Target, an Ada metal-binding domain-containing protein from Pseudomonas (possibly a single domain of it): MNIQTALLPPHAEMVRAMLERDTAYEGVFFTAVKTTGIFCRPSCTARKPKPENVEFFAHADDCLSAGYRACLRCKPLDAAAIAPDWVQR

Starting binder, an antibody Fv: VH: QVQLVESGGNVVQPGRSLRLSCTASGFTVEDSNMHWVRQAPDKGLEWVAIIRYDSGPQFYADSVKGRFTISRDNSKDTLYLQMNSLRAEDTAVYYCAKVDYRLRSNGGFDVWGQGTTVTVSS VL: DIQMTQSPSTLSASVGDRVTITCRASQSISSYLAWYQQKPGKAPKLLIYKASNLQSGVPSRFSGSGSGTEFTLTISGLQPDDFATYYCQQYYYRRTFGQGTKVEIK

Structure prediction before any mutation:
């Protein structure tokens, strides 16, 4: 299947979702913290970074390609989703 | 078609500095996330650093953080590694490498240079 | 940091043998594992990515399996070109390599 590159929500929306730990955005974007080099699920219970220290990715694998490492608390690469998959790539 | 060629490896004394270069052909460095990986004489492979094609942050292995700087000159399709305060344990073959950007989940290094040898000894 | 332990360190085999190399991660890396082949004086060559996907141009006698913490590389019908050192590498949390498995001619 060919894929349009990632379609992220508006930046301000993602910032709000991150700060509120909004589970409705699970799988929609991932939060990469530039200062620590760690990326997380939107729902991660760890500290909330300053928005200027964050960038967002539509896919967890893009975080890896950018050099970030997975948060060991929320495990954004794991099948916490156990869900059928990361079907789309 | 796609090729990476490293240069700048040398024999140097501890505490000295060295700059490595990696020149690309068959693709542009401007479009790629580029890495340095080193291999010690006893075959220990260690990832060293990444530089992104955009203005995102650069990351380093803890063993080199604060001493090594990765950079790029897109007009020359060239990647650099500035190595300061060299130590005996930095002795290795240094490779530049990349991940195939066309396959999202392909996280392996699919293109490597031939390597350049750095020896740090007195 | 995630440590990758390969076994065996050295393996003697004959042409035609089935060879299995194991890689163990100190914690789960899901399927984010690559396998490389390296010959003396050469750079590593990617064989397998994402634990089980064969890289383009790699012979089908190479296969990978596993997830979580245990992974295997299998060479079915070893060829003369396959005598080399093999490395696993995780890319789940940074990038760390196993120490290598040398496959030698018996």
């Amino acid at each position: 299947m060919n894929i349009q590159t990632a379609l992220l929500p508006p930046h301000a929306e993602m910032v709000r979702a991150m700060l509120e730990r909004d589970t409705a955005y699970e799988g929609v974007f991932f939060t990469a913290v530039k200062t620590t080099g760690i990326f997380c699920r939107p729902s991660c219970t760890a500290r909330k970074p300053k928005p200027e220290n964050v960038e967002f990715f539509a896919h967890a694998d893009d975080c890896l390609s950018a050099g970030y490492r997975a948060c060991l608390r929320c495990k954004p690469l794991d099948a916490a989703a156990i869900a059928p998959d990361w079907v789309q790539r | 078609q796609v090729q990476l060629v490293e240069s700048g490896g040398n024999v140097v004394q501890p505490g000295r500095s060295l700059r490595l270069s990696c020149t690309a052909s068959g693709f542009t460095v401007e479009d790629s996330n580029m890495h340095w990986v080193r291999q010690a004489p006893d075959k220990g492979l260690e990832w060293v650093a990444i530089i992104r094609y955009d203005s995102g942050p650069q990351f380093y292995a803890d063993s080199v953080k604060g001493r090594f700087t990765i950079s790029r000159d897109n007009s020359k399709d060239t990647l650099y590694l500035q190595m300061n305060s060299l130590r005996a344990e930095d002795t290795a073959v240094y490779y530049c490498a990349k991940v195939d950007y066309r396959l999202r989940s392909n996280g392996g290094f699919d293109v490597w240079g031939q390597g350049t040898t750095v020896t740090v000894s007195s | 940091d995630i440590q990758m332990t390969q076994s065996p360190s050295t393996l003697s085999a004959s042409v035609g043998d089935r060879v299995t190399i194991t890689c163990r991660a100190s914690q789960s890396i899901s399927s984010y594992l690559a396998w490389y082949q390296q010959k003396p004086g050469k750079a590593p060559k990617l064989l397998i990515y994402k634990a089980s996907n064969l890289q383009s141009g790699v012979p089908s006698r190479f296969s990978g399996s596993g997830s979580g913490t245990e992974f295997t590389l299998t060479i079915s019908g070893l060829q003369p070109d396959d005598f080399a050192t093999y490395y696993c590498q995780q890319y789940y949390y940074r990038r760390t390599f196993g120490q290598g498995t040398k496959v030698e001619i018996k």

The target site combined a helical patch (Asp61 to Ala66), strand residues Gly37, Glu55 and Phe57, and loops carrying Lys34, His59 and much of the stretch from Gly67 to Asp78. Numbering is sequential along each chain and follows no antibody scheme. All structures and binding effects here came from computation, and none was measured.

## Mutant 1: heavy-chain Pro57Leu

Given heavy-chain Pro57Leu, predicted binding dropped. In CDR-H2, the proline had rested against target Lys34, whereas leucine lay against target Tyr68. Light-chain Tyr32 and Lys50 gained contacts with target Asp61, but heavy-chain Ile50 left target Gly67 and light-chain Tyr93 lost its hydrogen bond to target Arg69. Proline's rigid ring may have helped position the loop.

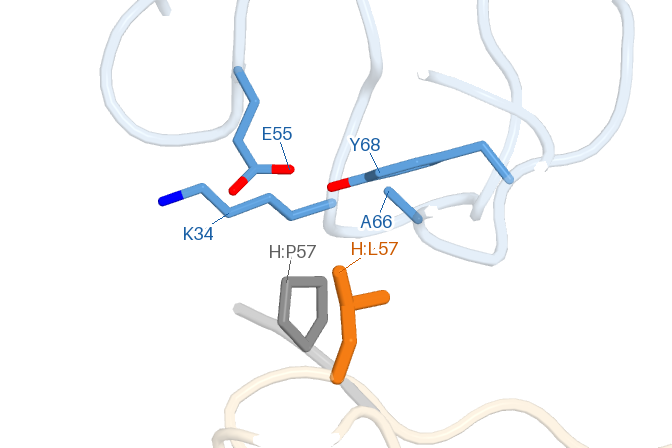
Heavy-chain Pro57Leu, with the old side chain gray, the new one orange, and target Lys34, Glu55, Ala66 and Tyr68 blue. In every panel, a dashed line is a polar contact in that particular model; the text goes by what most predictions agree on, which may be fewer bonds.

## Mutant 2: heavy-chain Ile50Ser, light-chain Tyr93Arg

With heavy-chain Ile50Ser and light-chain Tyr93Arg, the binder was expected to bind far worse. Ile50 had covered target Gly67, while Tyr93, in CDR-L3, had lain against target Arg69 and Leu72. The mutant had no reliable pose. Lost nonpolar contact or repulsion between arginines could each have contributed.

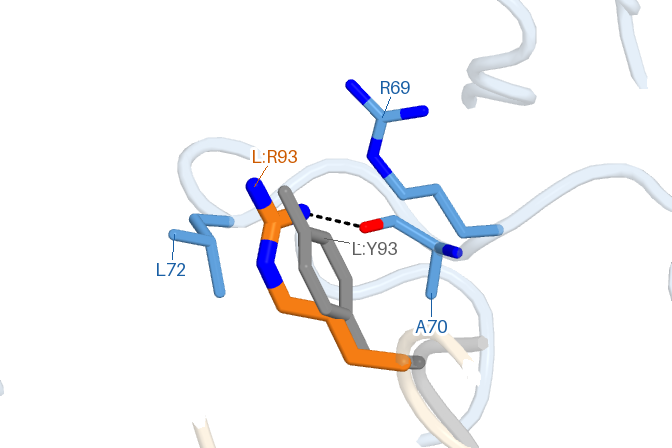
Light-chain Tyr93Arg beside target Arg69, Ala70 and Leu72.

## Mutant 3: heavy-chain Ile50Arg, light-chain Lys50Gln

After heavy-chain Ile50Arg and light-chain Lys50Gln, the modelled interface was much less stable, and the binder could not be placed with confidence. Lys50, in CDR-L2, had only grazed target Asp61. A long, charged arginine plausibly fitted poorly against target Gly67, although neither mutation was tested alone.

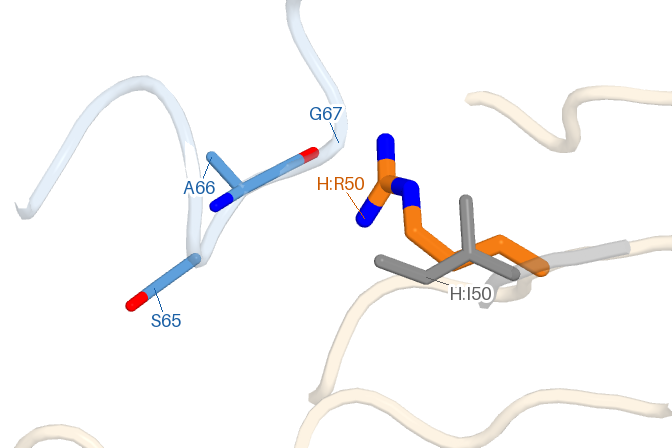
Heavy-chain Ile50Arg, laid onto the earlier design's pose, with target Ser65, Ala66 and Gly67.

## Mutant 4: heavy-chain Asp54Gly

Heavy-chain Asp54Gly sent predicted binding sharply down and left the pose uncertain. This CDR-H2 aspartate had made no lasting contact with the target, so contacts did not explain the loss. Glycine may have loosened the loop.

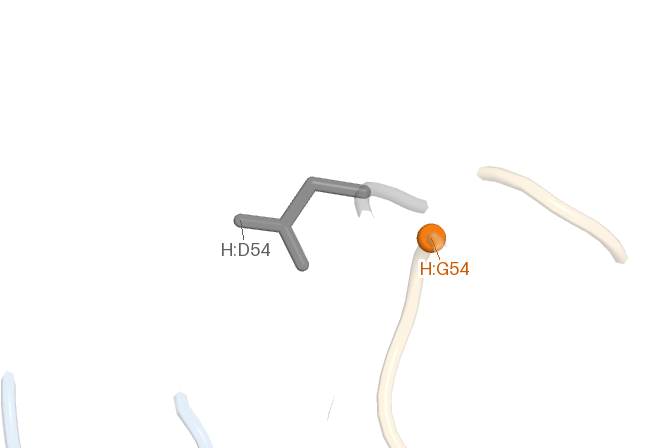
Heavy-chain Asp54Gly, with no target residue near enough to be drawn.

## Mutant 5: heavy-chain Ser32Asn, light-chain Arg94Gly

With heavy-chain Ser32Asn and light-chain Arg94Gly, the binder was predicted to bind better. Position 32, in CDR-H1, had no steady target contact before or after. Arg94, in CDR-L3, had pressed its positive charge close to target Arg69, which glycine scarcely reached. Relief of that repulsion was a plausible gain, even though light-chain Tyr93 lost its hydrogen bond to the same arginine, but the two mutations were never separated. Both were carried forward in the new running best.

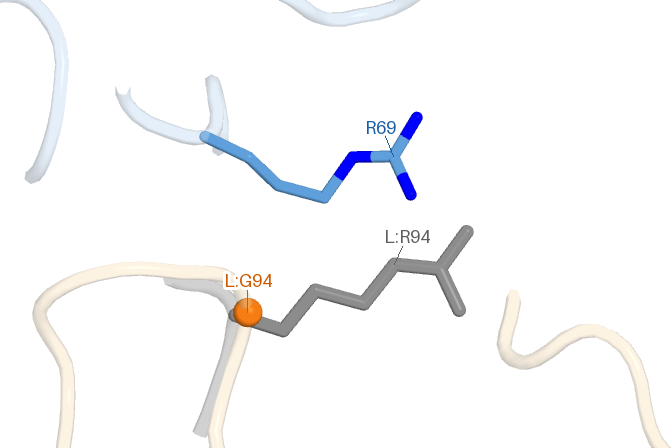
Light-chain Arg94Gly beside target Arg69.

## Mutant 6: heavy-chain Arg52Ser, light-chain Tyr93Phe

After heavy-chain Arg52Ser and light-chain Tyr93Phe, the computed interface was far less stable, with no dependable pose. Arg52, in CDR-H2, had formed a salt bridge with target Glu55 and leaned on target Ala66. Serine could supply neither the charge nor the reach. Phenylalanine kept the ring that had met target Arg69 and Leu72, so the arginine's removal was the likelier, though unproven, cause.

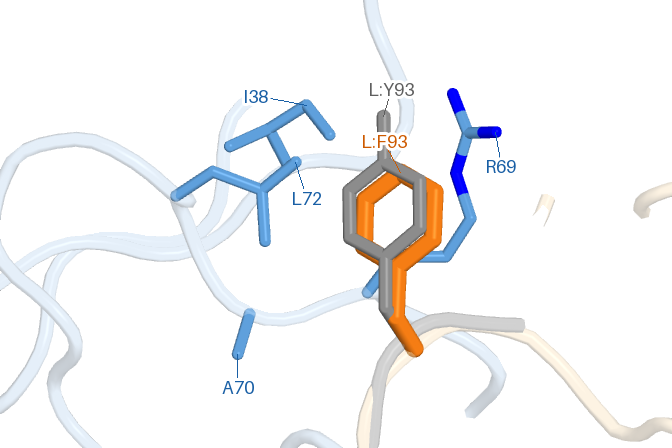
Light-chain Tyr93Phe with target Ile38, Arg69, Ala70 and Leu72.

## Mutant 7: heavy-chain Phe59Arg

Given heavy-chain Phe59Arg, predicted binding fell steeply. The CDR-H2 phenylalanine had lain across target Gly37, Gly67 and Tyr68. Arginine kept those contacts and hydrogen-bonded to the backbone of target Lys34, while heavy-chain Ile50 also reached target Ala66. The added contacts did not account for the result. Glycines leave backbone exposed, and that surface probably suited a flat ring better than a flexible, charged chain.

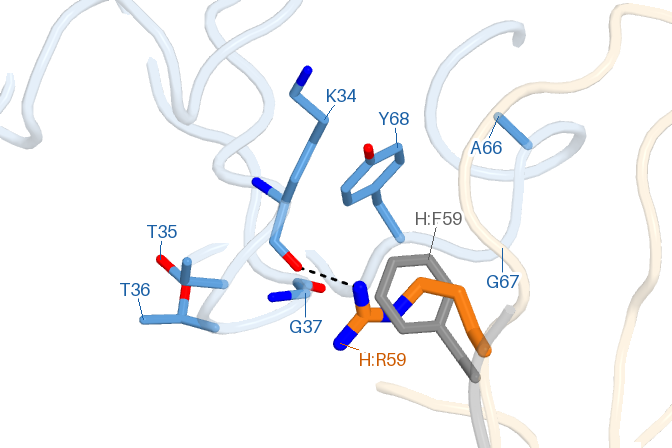
Heavy-chain Phe59Arg with target Lys34, Gly37, Gly67, Tyr68 and their neighbours.

## Mutant 8: light-chain Ser30Thr

With light-chain Ser30Thr, the binder was expected to bind about equally well. The CDR-L1 serine had brushed target Leu77 and Asp78, and threonine brushed only Asp78. Light-chain Tyr92 lost a backbone hydrogen bond to target Ala70. This peripheral position seemed to tolerate an extra methyl group, but the mutation was not kept.

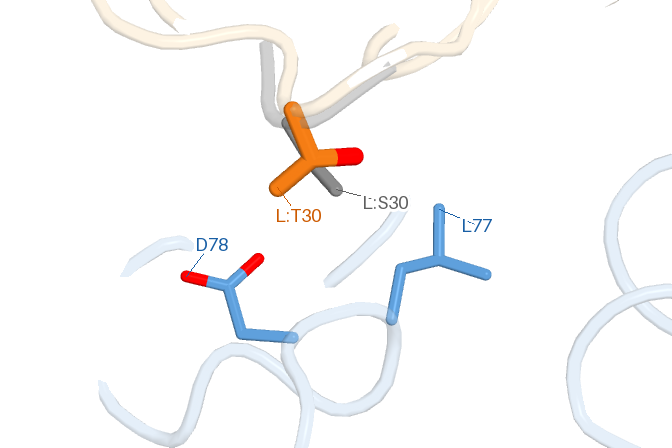
Light-chain Ser30Thr near target Leu77 and Asp78.

## Mutant 9: light-chain Tyr32Leu and Tyr91Met

After light-chain Tyr32Leu and Tyr91Met, the modelled interface was much less stable. Tyr32, in CDR-L1, had hydrogen-bonded to target Asp61 and nestled against target Leu64 and Leu77. Leucine, shorter and without a hydroxyl, only skimmed Leu64. Position 91, in CDR-L3, had marginal contact with that target leucine either way. The losses at 32 were the visible damage, but either mutation could have mattered.

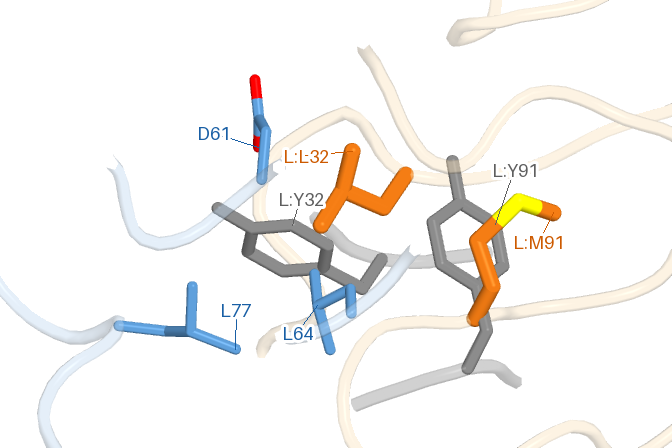
Light-chain Tyr32Leu and Tyr91Met with target Asp61, Leu64 and Leu77.

## Mutant 10: heavy-chain Pro57Val

Heavy-chain Pro57Val lowered predicted binding. Valine preserved the contact with target Lys34, yet heavy-chain Ile50 came off target Gly67, just as with leucine at 57. This suggested that proline mattered for the shape of CDR-H2 beyond its own contact.

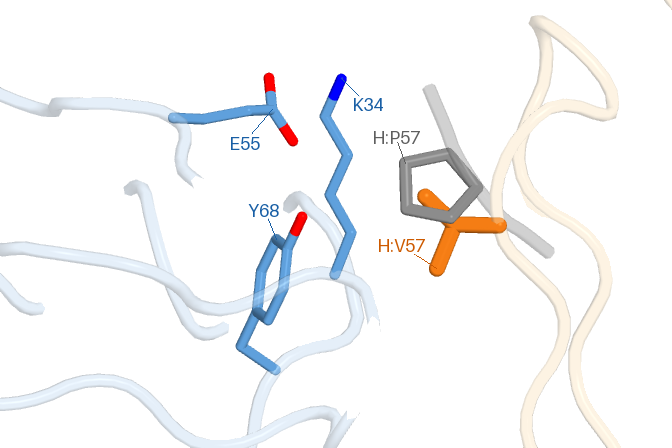
Heavy-chain Pro57Val with target Lys34, Glu55 and Tyr68.

## Mutant 11: heavy-chain Pro57Lys, light-chain Tyr32Arg

With heavy-chain Pro57Lys and light-chain Tyr32Arg, the binder was predicted to bind far worse. Lysine hardly met target Lys34, whose charge it shared. Arginine replaced tyrosine's hydrogen bond to target Asp61 with a salt bridge and still lay against target Leu64 and Leu77. That bridge did not rescue a mutant lacking both the proline and the aromatic ring.

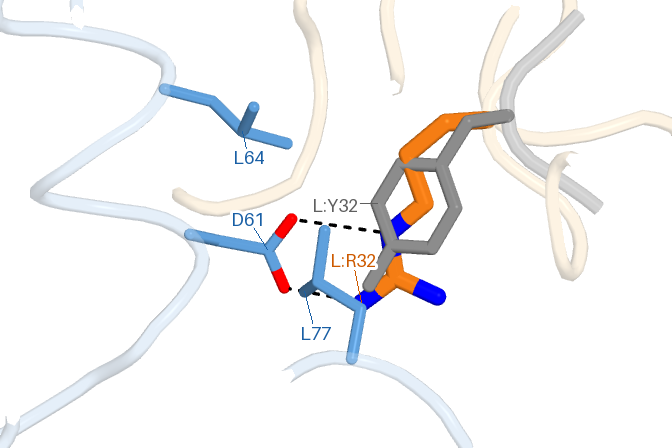
Light-chain Tyr32Arg with target Asp61, Leu64 and Leu77.

## Mutant 12: light-chain Tyr91Arg

After light-chain Tyr91Arg, the computed interface was far less stable. Both side chains made only glancing contact with target Leu64, and heavy-chain Ser105 even gained contacts with target Asp61 and Leu64, including a hydrogen bond to the Asp61 backbone. Contacts offered no explanation. The tyrosine may have supported the surrounding antibody loops.

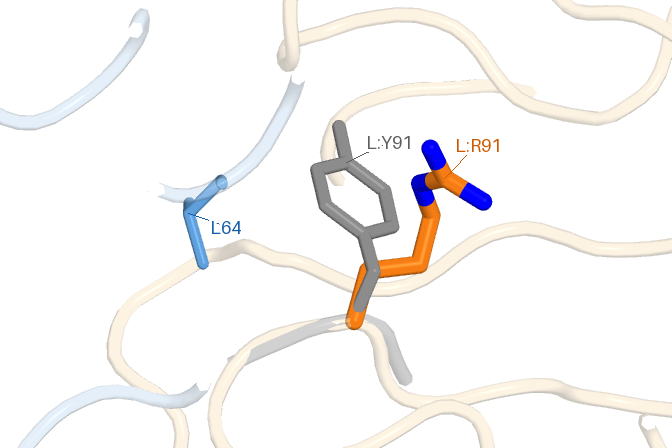
Light-chain Tyr91Arg near target Leu64.

## Mutant 13: light-chain Tyr32Thr and Tyr93Glu

Given light-chain Tyr32Thr and Tyr93Glu, predicted binding dropped heavily. Glutamate retained the contacts with target Arg69 and Leu72 and formed a salt bridge with the arginine. Threonine kept target Leu77 but lost Asp61 and Leu64. Heavy-chain Tyr53, Arg104 and Asn106 gained contacts with target Asn2, His59 and Ser65, respectively. The losses at 32 may have outweighed these gains, and glutamate's own effect remained unknown.

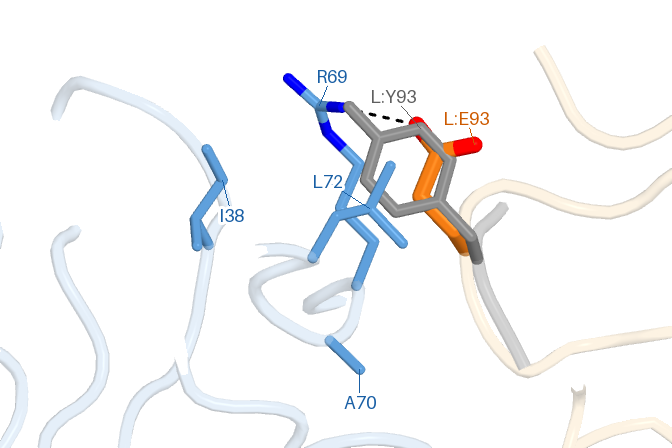
Light-chain Tyr93Glu with target Ile38, Arg69, Ala70 and Leu72.

## Mutant 14: light-chain Tyr93Ser

With light-chain Tyr93Ser, the binder was expected to bind better. Serine gave up tyrosine's contact with target Arg69, stayed against target Leu72 and hydrogen-bonded to the backbone of target Ala70. Light-chain Gln27 now met that leucine too. The small polar residue apparently let the light chain settle closer to this target loop. The mutant became the running best.

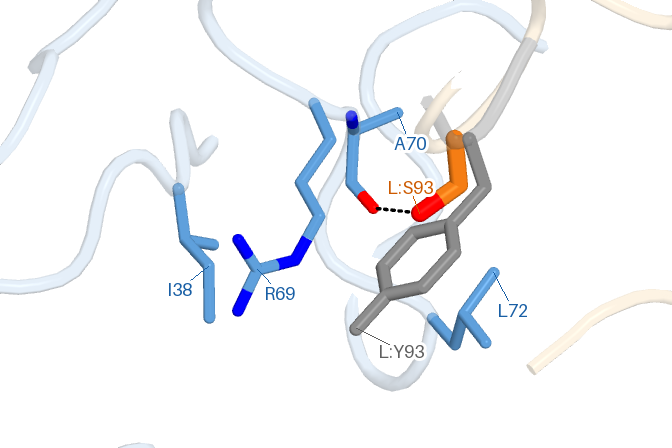
Light-chain Tyr93Ser with target Ile38, Arg69, Ala70 and Leu72.

## Mutant 15: heavy-chain Phe59Met, light-chain Tyr32Trp

After heavy-chain Phe59Met and light-chain Tyr32Trp, the modelled interface was much less stable. Methionine held target Gly37 and Tyr68 but lost Gly67. Tryptophan touched target Asp61, Leu64 and Leu77 without tyrosine's hydrogen bond. Each mutation gave something up, and their shares could not be separated.

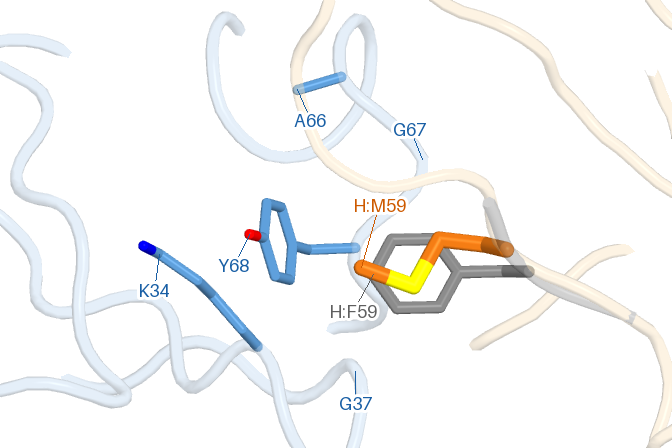
Heavy-chain Phe59Met with target Lys34, Gly37, Ala66, Gly67 and Tyr68.

## Mutant 16: heavy-chain Ile50Pro, light-chain Ser93Gln

Given heavy-chain Ile50Pro and light-chain Ser93Gln, predicted binding fell sharply, and no trustworthy pose emerged. Proline could have distorted the backbone where isoleucine had met target Gly67. The longer glutamine might also have upset serine's hydrogen bond to target Ala70.

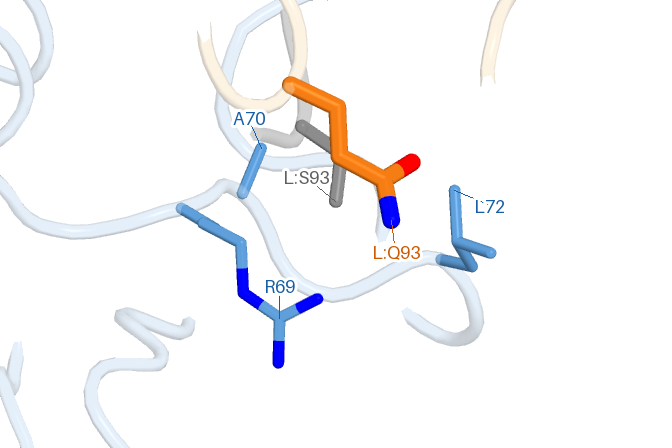
Light-chain Ser93Gln with target Arg69, Ala70 and Leu72.

## Mutant 17: heavy-chain Leu103Ile

With heavy-chain Leu103Ile, the binder was predicted to bind about as well as before. Neither isomer steadily touched the target from this CDR-H3 position, although neighbouring heavy-chain Arg104 gained packing against target Asp62. The mutation was not kept.

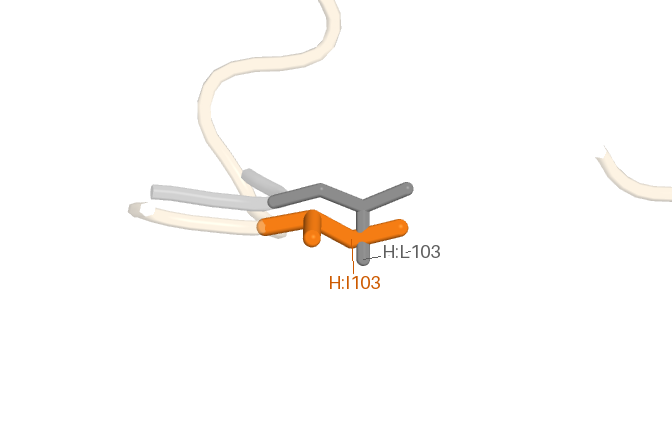
Heavy-chain Leu103Ile, with no target residue near enough to be drawn.

## The overall best design

Mutant 14 was the overall best, carrying heavy-chain Ser32Asn and light-chain Tyr93Ser and Arg94Gly. It was predicted to bind far better than the starting design, with moderate confidence in the modelled interface.

Its sequence: VH: QVQLVESGGNVVQPGRSLRLSCTASGFTVEDNNMHWVRQAPDKGLEWVAIIRYDSGPQFYADSVKGRFTISRDNSKDTLYLQMNSLRAEDTAVYYCAKVDYRLRSNGGFDVWGQGTTVTVSS VL: DIQMTQSPSTLSASVGDRVTITCRASQSISSYLAWYQQKPGKAPKLLIYKASNLQSGVPSRFSGSGSGTEFTLTISGLQPDDFATYYCQQYYSGRTFGQGTKVEIK

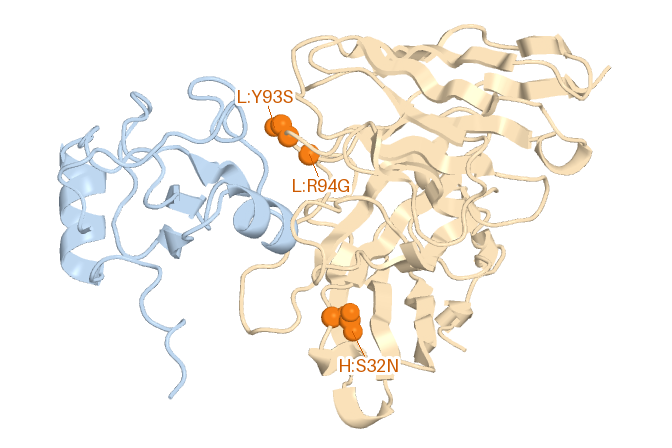
The whole final complex, with the target pale blue, the binder pale orange and the side chains that differ from the start as orange spheres.

## What this target wanted

On the heavy chain, the predictions favored nonpolar cover for the target's glycines, with Ile50 on Gly67 and the flat ring of Phe59 across Gly37, Gly67 and Tyr68. Heavy-chain Arg52 and Arg104 supplied positive partners for target Glu55 and Asp62, and heavy-chain Asn33 hydrogen-bonded to the backbone of target Ser65. Of these positions, only 59 was mutated alone.

On the light chain, the favored design used tyrosines to combine packing with hydrogen bonds: Tyr32 at target Asp61, Leu64 and Leu77, and the untested Tyr92 along the target loop from Ala70 to Asp78. A small polar residue at light-chain 93 suited target Ala70 and Leu72, and leaving light-chain 94 uncharged beside target Arg69 probably helped.

The predictions argued against arginine at heavy-chain 59 or light-chain 91, and against replacing heavy-chain Pro57. They also favored keeping heavy-chain Asp54 over glycine, even though it lay near the like-charged target Glu55 in the best design. Residues with little target contact were not always free to change, and an added salt bridge or hydrogen bond was no guarantee of better predicted binding.